Fitting a minibinder to a grass RING domain

The surface covered by this binder is a short helix flanked by loops on a RING-type domain-containing protein from the Panicoideae grasses. It combines exposed hydrophobic side chains and open backbone with several positive charges.

Target sequence: MAVAGLEKQTFHAAGGGGGGGTECAICLVDFEDGEEVSVMPCFHGHGFHSDCITKWLWRSNKCPLCRHQLPTGMDG

Starting binder: SMEEMIRDARDAIEVVSETLQRRARRKGRAAVRRVRRASRRAAREADRELRSMPPSAFERIARRAARMLKVALNQ

In silico complex, binder last:
């Protein structure tokens, strides 16, 4: 599953880093300071809770926000 | 393609809806019904907007749809 290959970043409430705002767009719950965020390899680096993006990736290999398609191990 | 974009939006709304329905079960069956109803409405509105807007509007339309579901959850 491509989910295991997603980059992980630590959310820093003060820093503004880590691509895509202060909340997971799937569950609409804010990230907490120090929480691990799974980051899509899209241009904007959109981030999600790992369990949320895992559920999405069973339906689609695209970022839910910008539709950037993940490389799958099979299609290159 | 336009149809692929519409399908992607519908899929995203459905995943958000399923996630929020799980939370809604703790509030009761009426909340679950509100989220499900809002999900259907959000999907129809996103379909209409995406057909009349440039592809760059996808993120804005998807985030708006998700907000509709959050509002329904919290009523």
């Amino acid at each position: 599953m491509a989910v295991a290959g997603l980059e992980k970043q630590t959310f820093h409430a003060a820093g503004g880093g880590g691509g895509g705002g202060t909340e997971c767009a799937i569950c609409l719950v804010d990230f907490e300071d120090g929480e691990e965020v799974s980051v899509m390899p899209c241009f904007h680096g959109h981030g999600f809770h790992s369990d949320c993006i895992t559920k999405w990736l069973w339906r689609s290999n695209k970022c839910p926000l910008c539709r950037h398609q993940l490389p799958t191990g099979m299609d290159g | 393609s336009m149809e692929e974009m519409i399908r992607d939006a519908r899929d995203a709304i459905e995943v958000v809806s399923e996630t929020l329905q799980r939370r809604a079960r703790r509030k009761g069956r009426a909340a679950v019904r509100r989220v499900r109803r809002a999900s259907r409405r959000a999907a129809r509105e996103a379909d209409r907007e995406l057909r009349s807007m440039p592809p760059s509007a996808f993120e804005r339309i998807a985030r708006r749809a998700a907000r509709m579901l959050k509002v329904a959850l919290n009523q």

The 75-residue binder met the target with its first and third helices. None of these designs was made or tested, so all structures and binding effects are predictions. Each round mutated the best design so far, called the parent.

Round 1 introduced A12Y+E14I+A66P, which was predicted to improve binding. In the first helix, A12 had touched only target W56. Tyrosine also reached target P64 and L65 and hydrogen-bonded to the backbone of A25. I14 gave up a salt bridge to target R59, while P66, in the third helix, kept alanine's contact with target L28. The tyrosine is the likeliest contributor, though it was not isolated. This design became the parent.

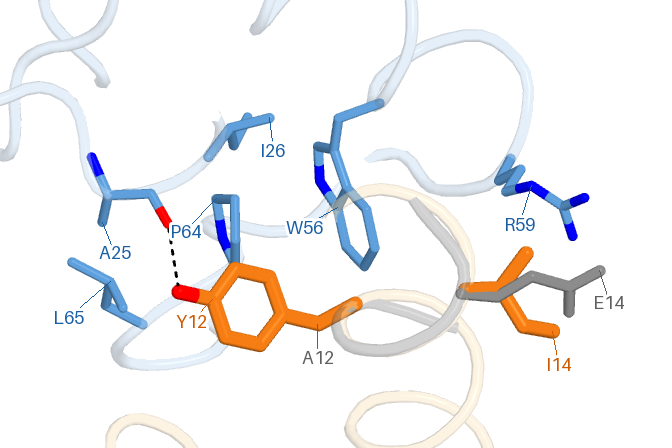
A12Y and E14I near target A25, W56, R59 and P64, with old side chains gray, new ones orange and target residues blue. Throughout, dashed lines are the polar contacts of just the one model drawn; the text counts only contacts that most of the models share.

D8E+R22H+F58W, in round 2, was inferior by the score. E8 preserved the salt bridges to target K62 and R67, and H22 removed a positive charge near target K55. W58 gained a backbone hydrogen bond to target P64 but left L65, as did binder Y12 and E59. Poorer coverage of that leucine may explain the result.

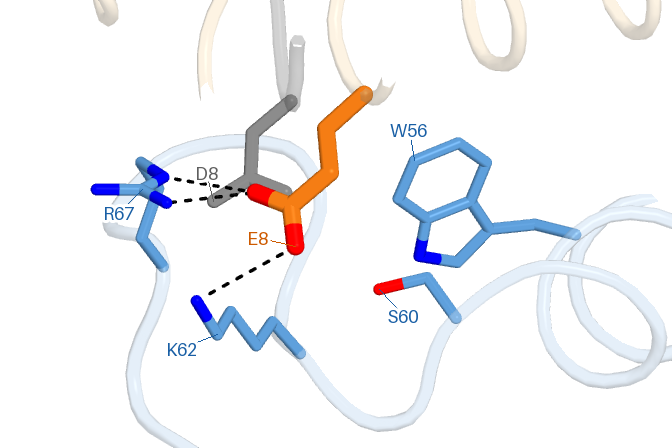
D8E beside target K62 and R67.

Round 3 brought D11E+V15F, and the pair was expected to enhance affinity. V15 had rested against target W56, whereas phenylalanine spread across I26, K55, W56 and R59. An aromatic ring suits such a site, since lysine and arginine have nonpolar stems. Binder E11 kept a salt bridge to target R59 but lost contact with W56. Both mutations were carried forward.

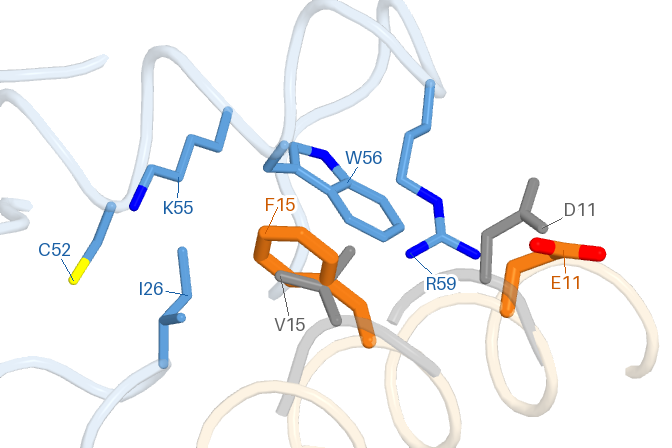
V15F and D11E with target I26, K55, W56 and R59.

With Y12A+F15I in round 4, the design was much less likely to bind, by the model. A12 lost the contact with target P64 and the hydrogen bond to A25, and I15 no longer reached target I26 or K55. Both still touched target W56, suggesting that the rings mattered for covering its surroundings.

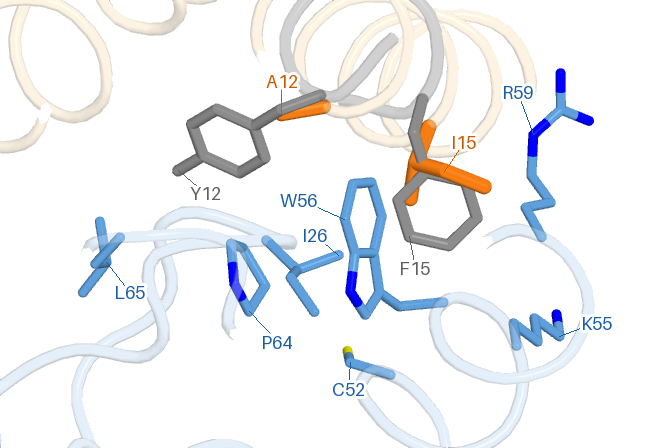
F15I and Y12A around target I26, K55, W56 and P64.

Round 5 tried E18R+R23D, which was predicted to be harmful. Binder position 18 went from pairing with target R59 to placing a like charge beside it. Further along the first helix, aspartate lost the hydrogen bond that R23 had made to the target's C27 backbone. Either could have been responsible.

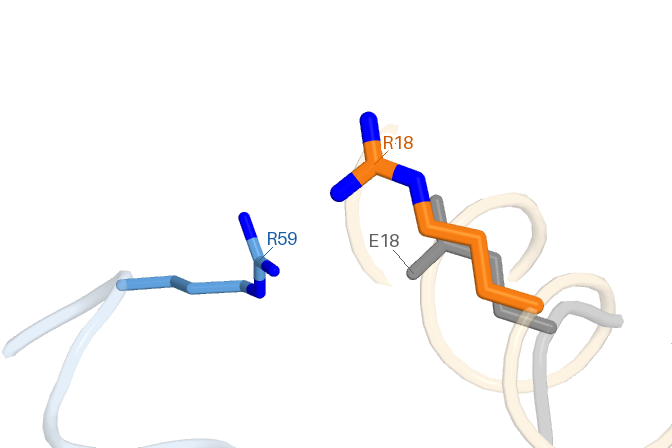
E18R next to target R59.

D8A+E59L followed in round 6 and was expected to reduce affinity sharply. Alanine removed the salt bridges to target K62 and R67. In the third helix, L59 still touched target L65 but lost glutamate's hydrogen bond and packing with H46, and binder R63 also came away from L65. This round could not apportion the loss.

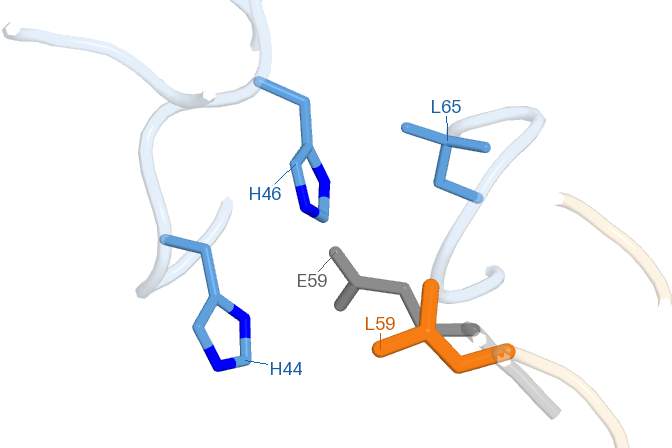
E59L near target H44, H46 and L65.

In round 7, F15Y alone was predicted to impair binding. Tyrosine retained all of phenylalanine's partners and added a hydrogen bond to the target's C52 backbone. The contacts do not explain the decline, although stripping water from a hydroxyl can cost more than one bond repays.

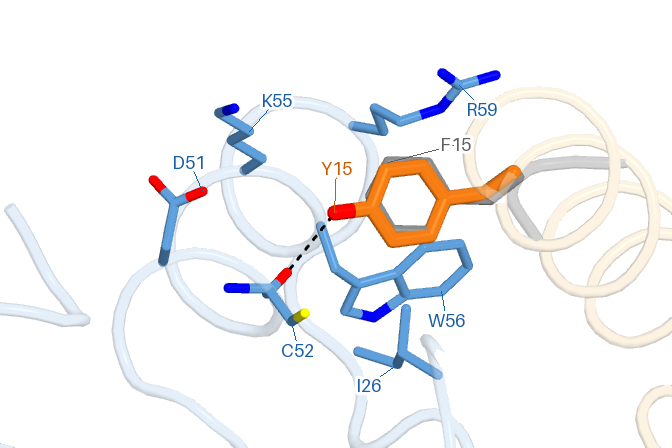
F15Y among target I26, C52, K55, W56 and R59.

R23K, the mutation in round 8, scored as inferior to the parent. Lysine kept the charge but only grazed target C27 and V29. The backbone hydrogen bond disappeared, along with binder T19's contact with C27. Arginine's reach and spread of hydrogen-bond donors seem to matter beyond its charge.

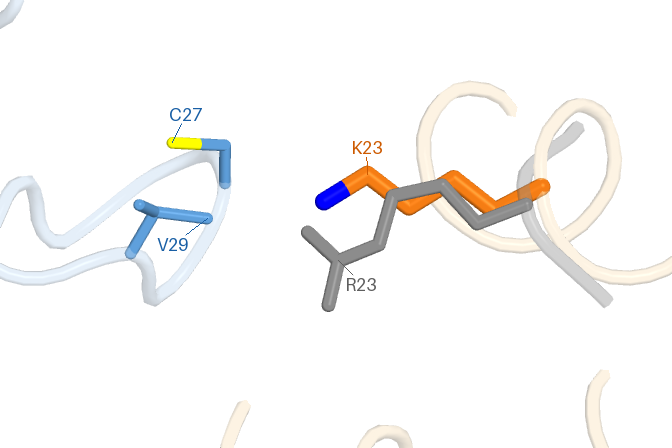
R23K beside target C27 and V29.

Round 9 put R23Y at the same position, leaving the design less likely to bind, by the model. The ring merely brushed target C27 and did not replace arginine's hydrogen bond, again pointing to that bond as useful.

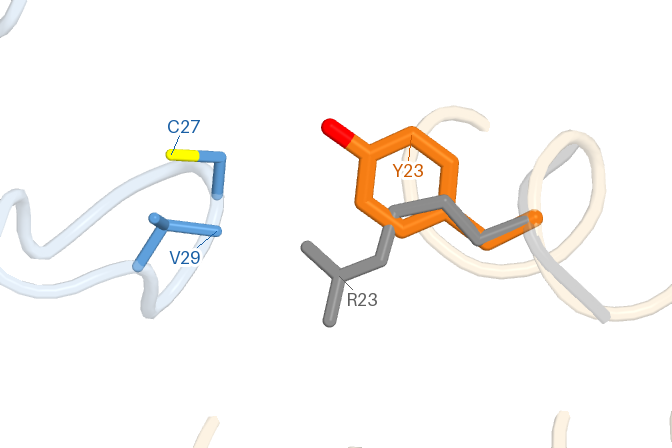
R23Y with target C27 and V29.

D8A+E18M was predicted to be harmless in round 10, and the parent stayed. A8 still touched target R67 and M18 skimmed R59, but the salt bridges from both positions were gone. Binder V16 picked up target L28. Unless methionine compensated, those bridges were worth little, which makes E59L the more probable cause of the loss in round 6.

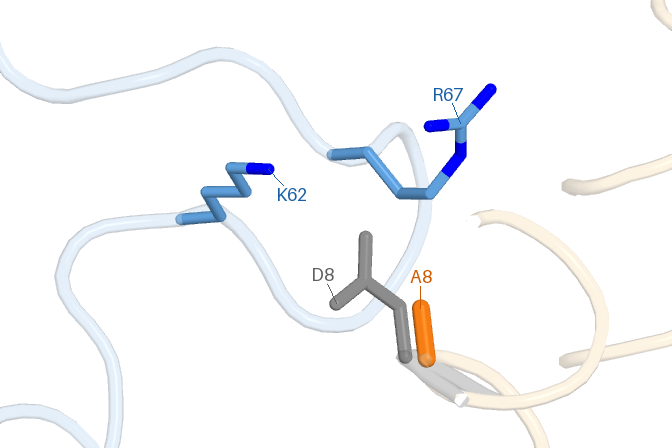
D8A facing target K62 and R67.

Round 11 made the reversion P66A, which was predicted to be helpful. Both residues lay against target L28, so the contacts offer no explanation. Proline lacks a backbone amide hydrogen and tends to distort helices, so alanine may have steadied the third helix. This became the parent, and it suggests that round 1 gained in spite of its proline.

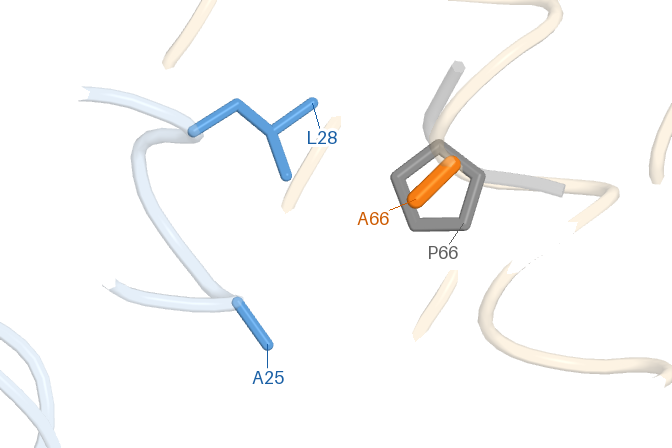
P66A near target A25 and L28.

M5I+E11R, in round 12, was expected to leave affinity about the same. Isoleucine took over methionine's contact with target R67. Binder E11 had only light contact with target W56 and R59 in this parent, and arginine settled against W56. Both positions appeared tolerant, but neither mutation was kept.

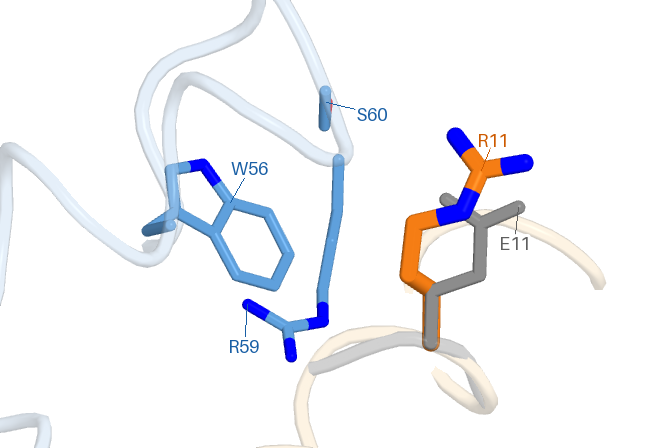
E11R alongside target W56 and R59.

Round 13 paired Y12F+F58Q and was predicted to weaken binding. F12 stayed against target W56 and P64 but had no hydroxyl to offer A25. Q58 made only glancing contacts where phenylalanine had covered target L65 and R67. Binder E11 regained a salt bridge to target R59, apparently too little to offset the losses.

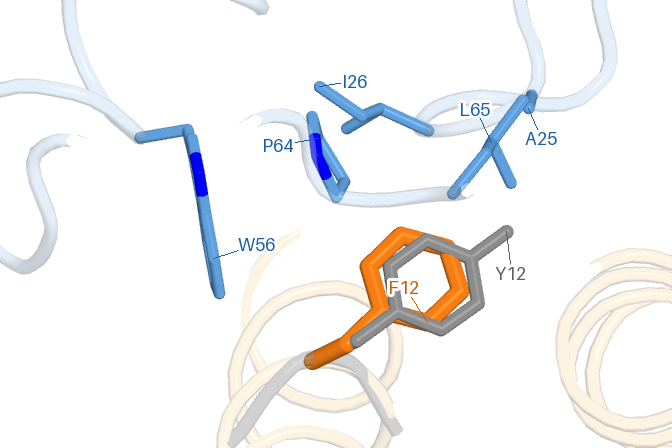
Y12F with target A25, W56 and P64.

The model rated Y12N, in round 14, less likely to bind. Asparagine touched target W56 and hydrogen-bonded to the backbone of P64 instead of A25. That substitute bond probably could not make up for the ring's broad nonpolar surface.

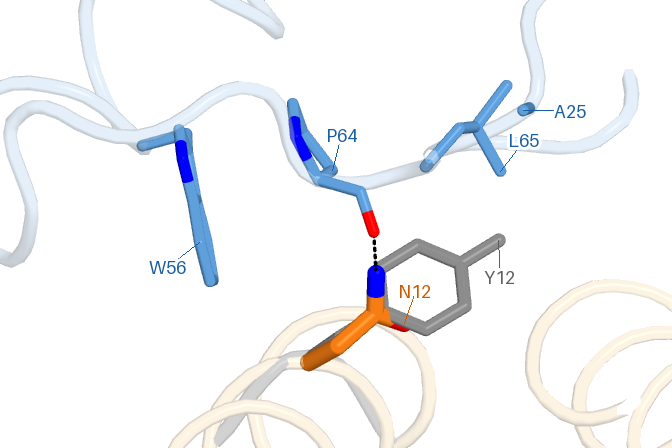
Y12N among target A25, W56 and P64.

In round 15, Y12K was far inferior by the score. Lysine still lay against target W56 and P64 but lost the bond to A25. It likely also paid for bringing a charge into a hydrophobic patch bordered by positive residues.

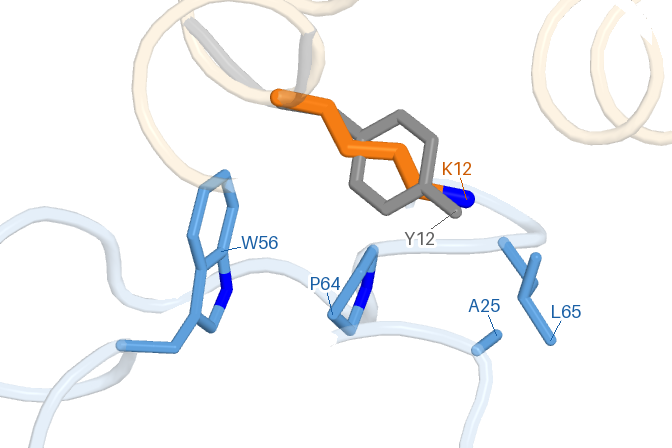
Y12K beside target A25, W56 and P64.

I14W+E18Y, in round 16, was predicted to be neutral and was not carried forward. Tryptophan leaned on target R59, which I14 had hardly reached. Y18 lost its predecessor's salt bridge to that arginine and found no stable partner, while binder E11 formed a bridge instead. This edge seemed to accept several arrangements.

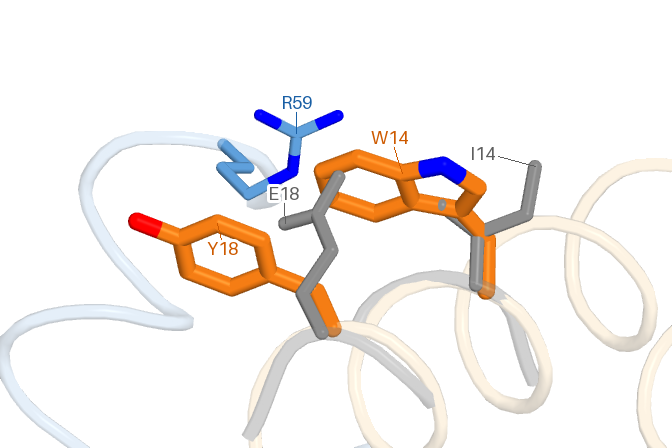
I14W and E18Y around target R59.

Round 17 combined L20Y+E59Q, which was predicted to impair binding severely. In the first helix, L20 had skirted target C27 and L28. Tyrosine pressed against C27 and hydrogen-bonded to its backbone, while binder T19 lost contact there. Q59 kept the hydrogen bond to target H46 and the contact with L65, but lost the charge and the packing with H46. Crowding by tyrosine is possible, though both large losses involving binder position 59 removed its carboxylate.

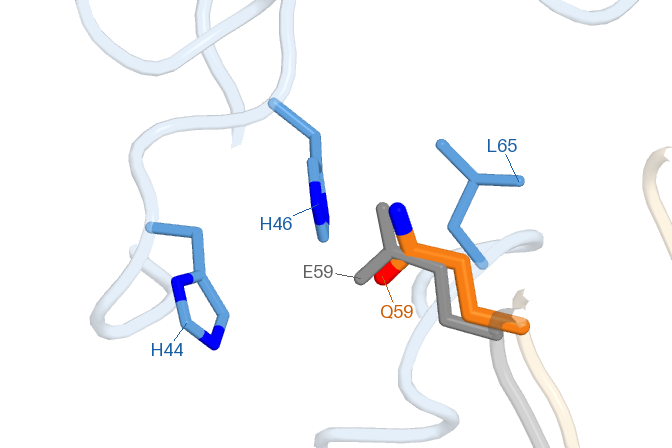
E59Q near target H44, H46 and L65.

The best design overall came from round 11 and differed from the start by D11E+A12Y+E14I+V15F. It was far superior to the start by the score, with a confidently predicted interface.

Final binder: SMEEMIRDAREYIIFVSETLQRRARRKGRAAVRRVRRASRRAAREADRELRSMPPSAFERIARRAARMLKVALNQ

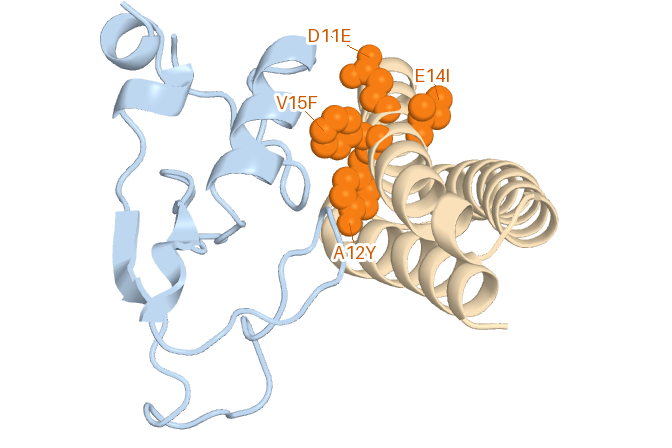
The final complex, with the target pale blue, the binder pale orange and side chains that differ from the start as orange spheres.

For this target, the predictions favor two aromatic side chains around W56: tyrosine at binder position 12, which also reaches target P64 and the A25 backbone, and phenylalanine at 15, which spans target I26, K55 and R59. They favor arginine at binder 23 to hydrogen-bond with the target's C27 backbone, and alanine at 66 against target L28. Phenylalanine at binder 58, over target L65, and glutamate at 59, facing target H46, also look worth keeping, though both were only changed alongside other residues.

Binder positions 5, 8, 11, 14 and 18 appeared more forgiving, and their salt bridges often seemed dispensable. The predictions argue against small or charged residues at binder 12, a hydroxyl on the ring at 15, lysine or tyrosine at 23, proline at 66 and, more tentatively, removing the negative charge at 59.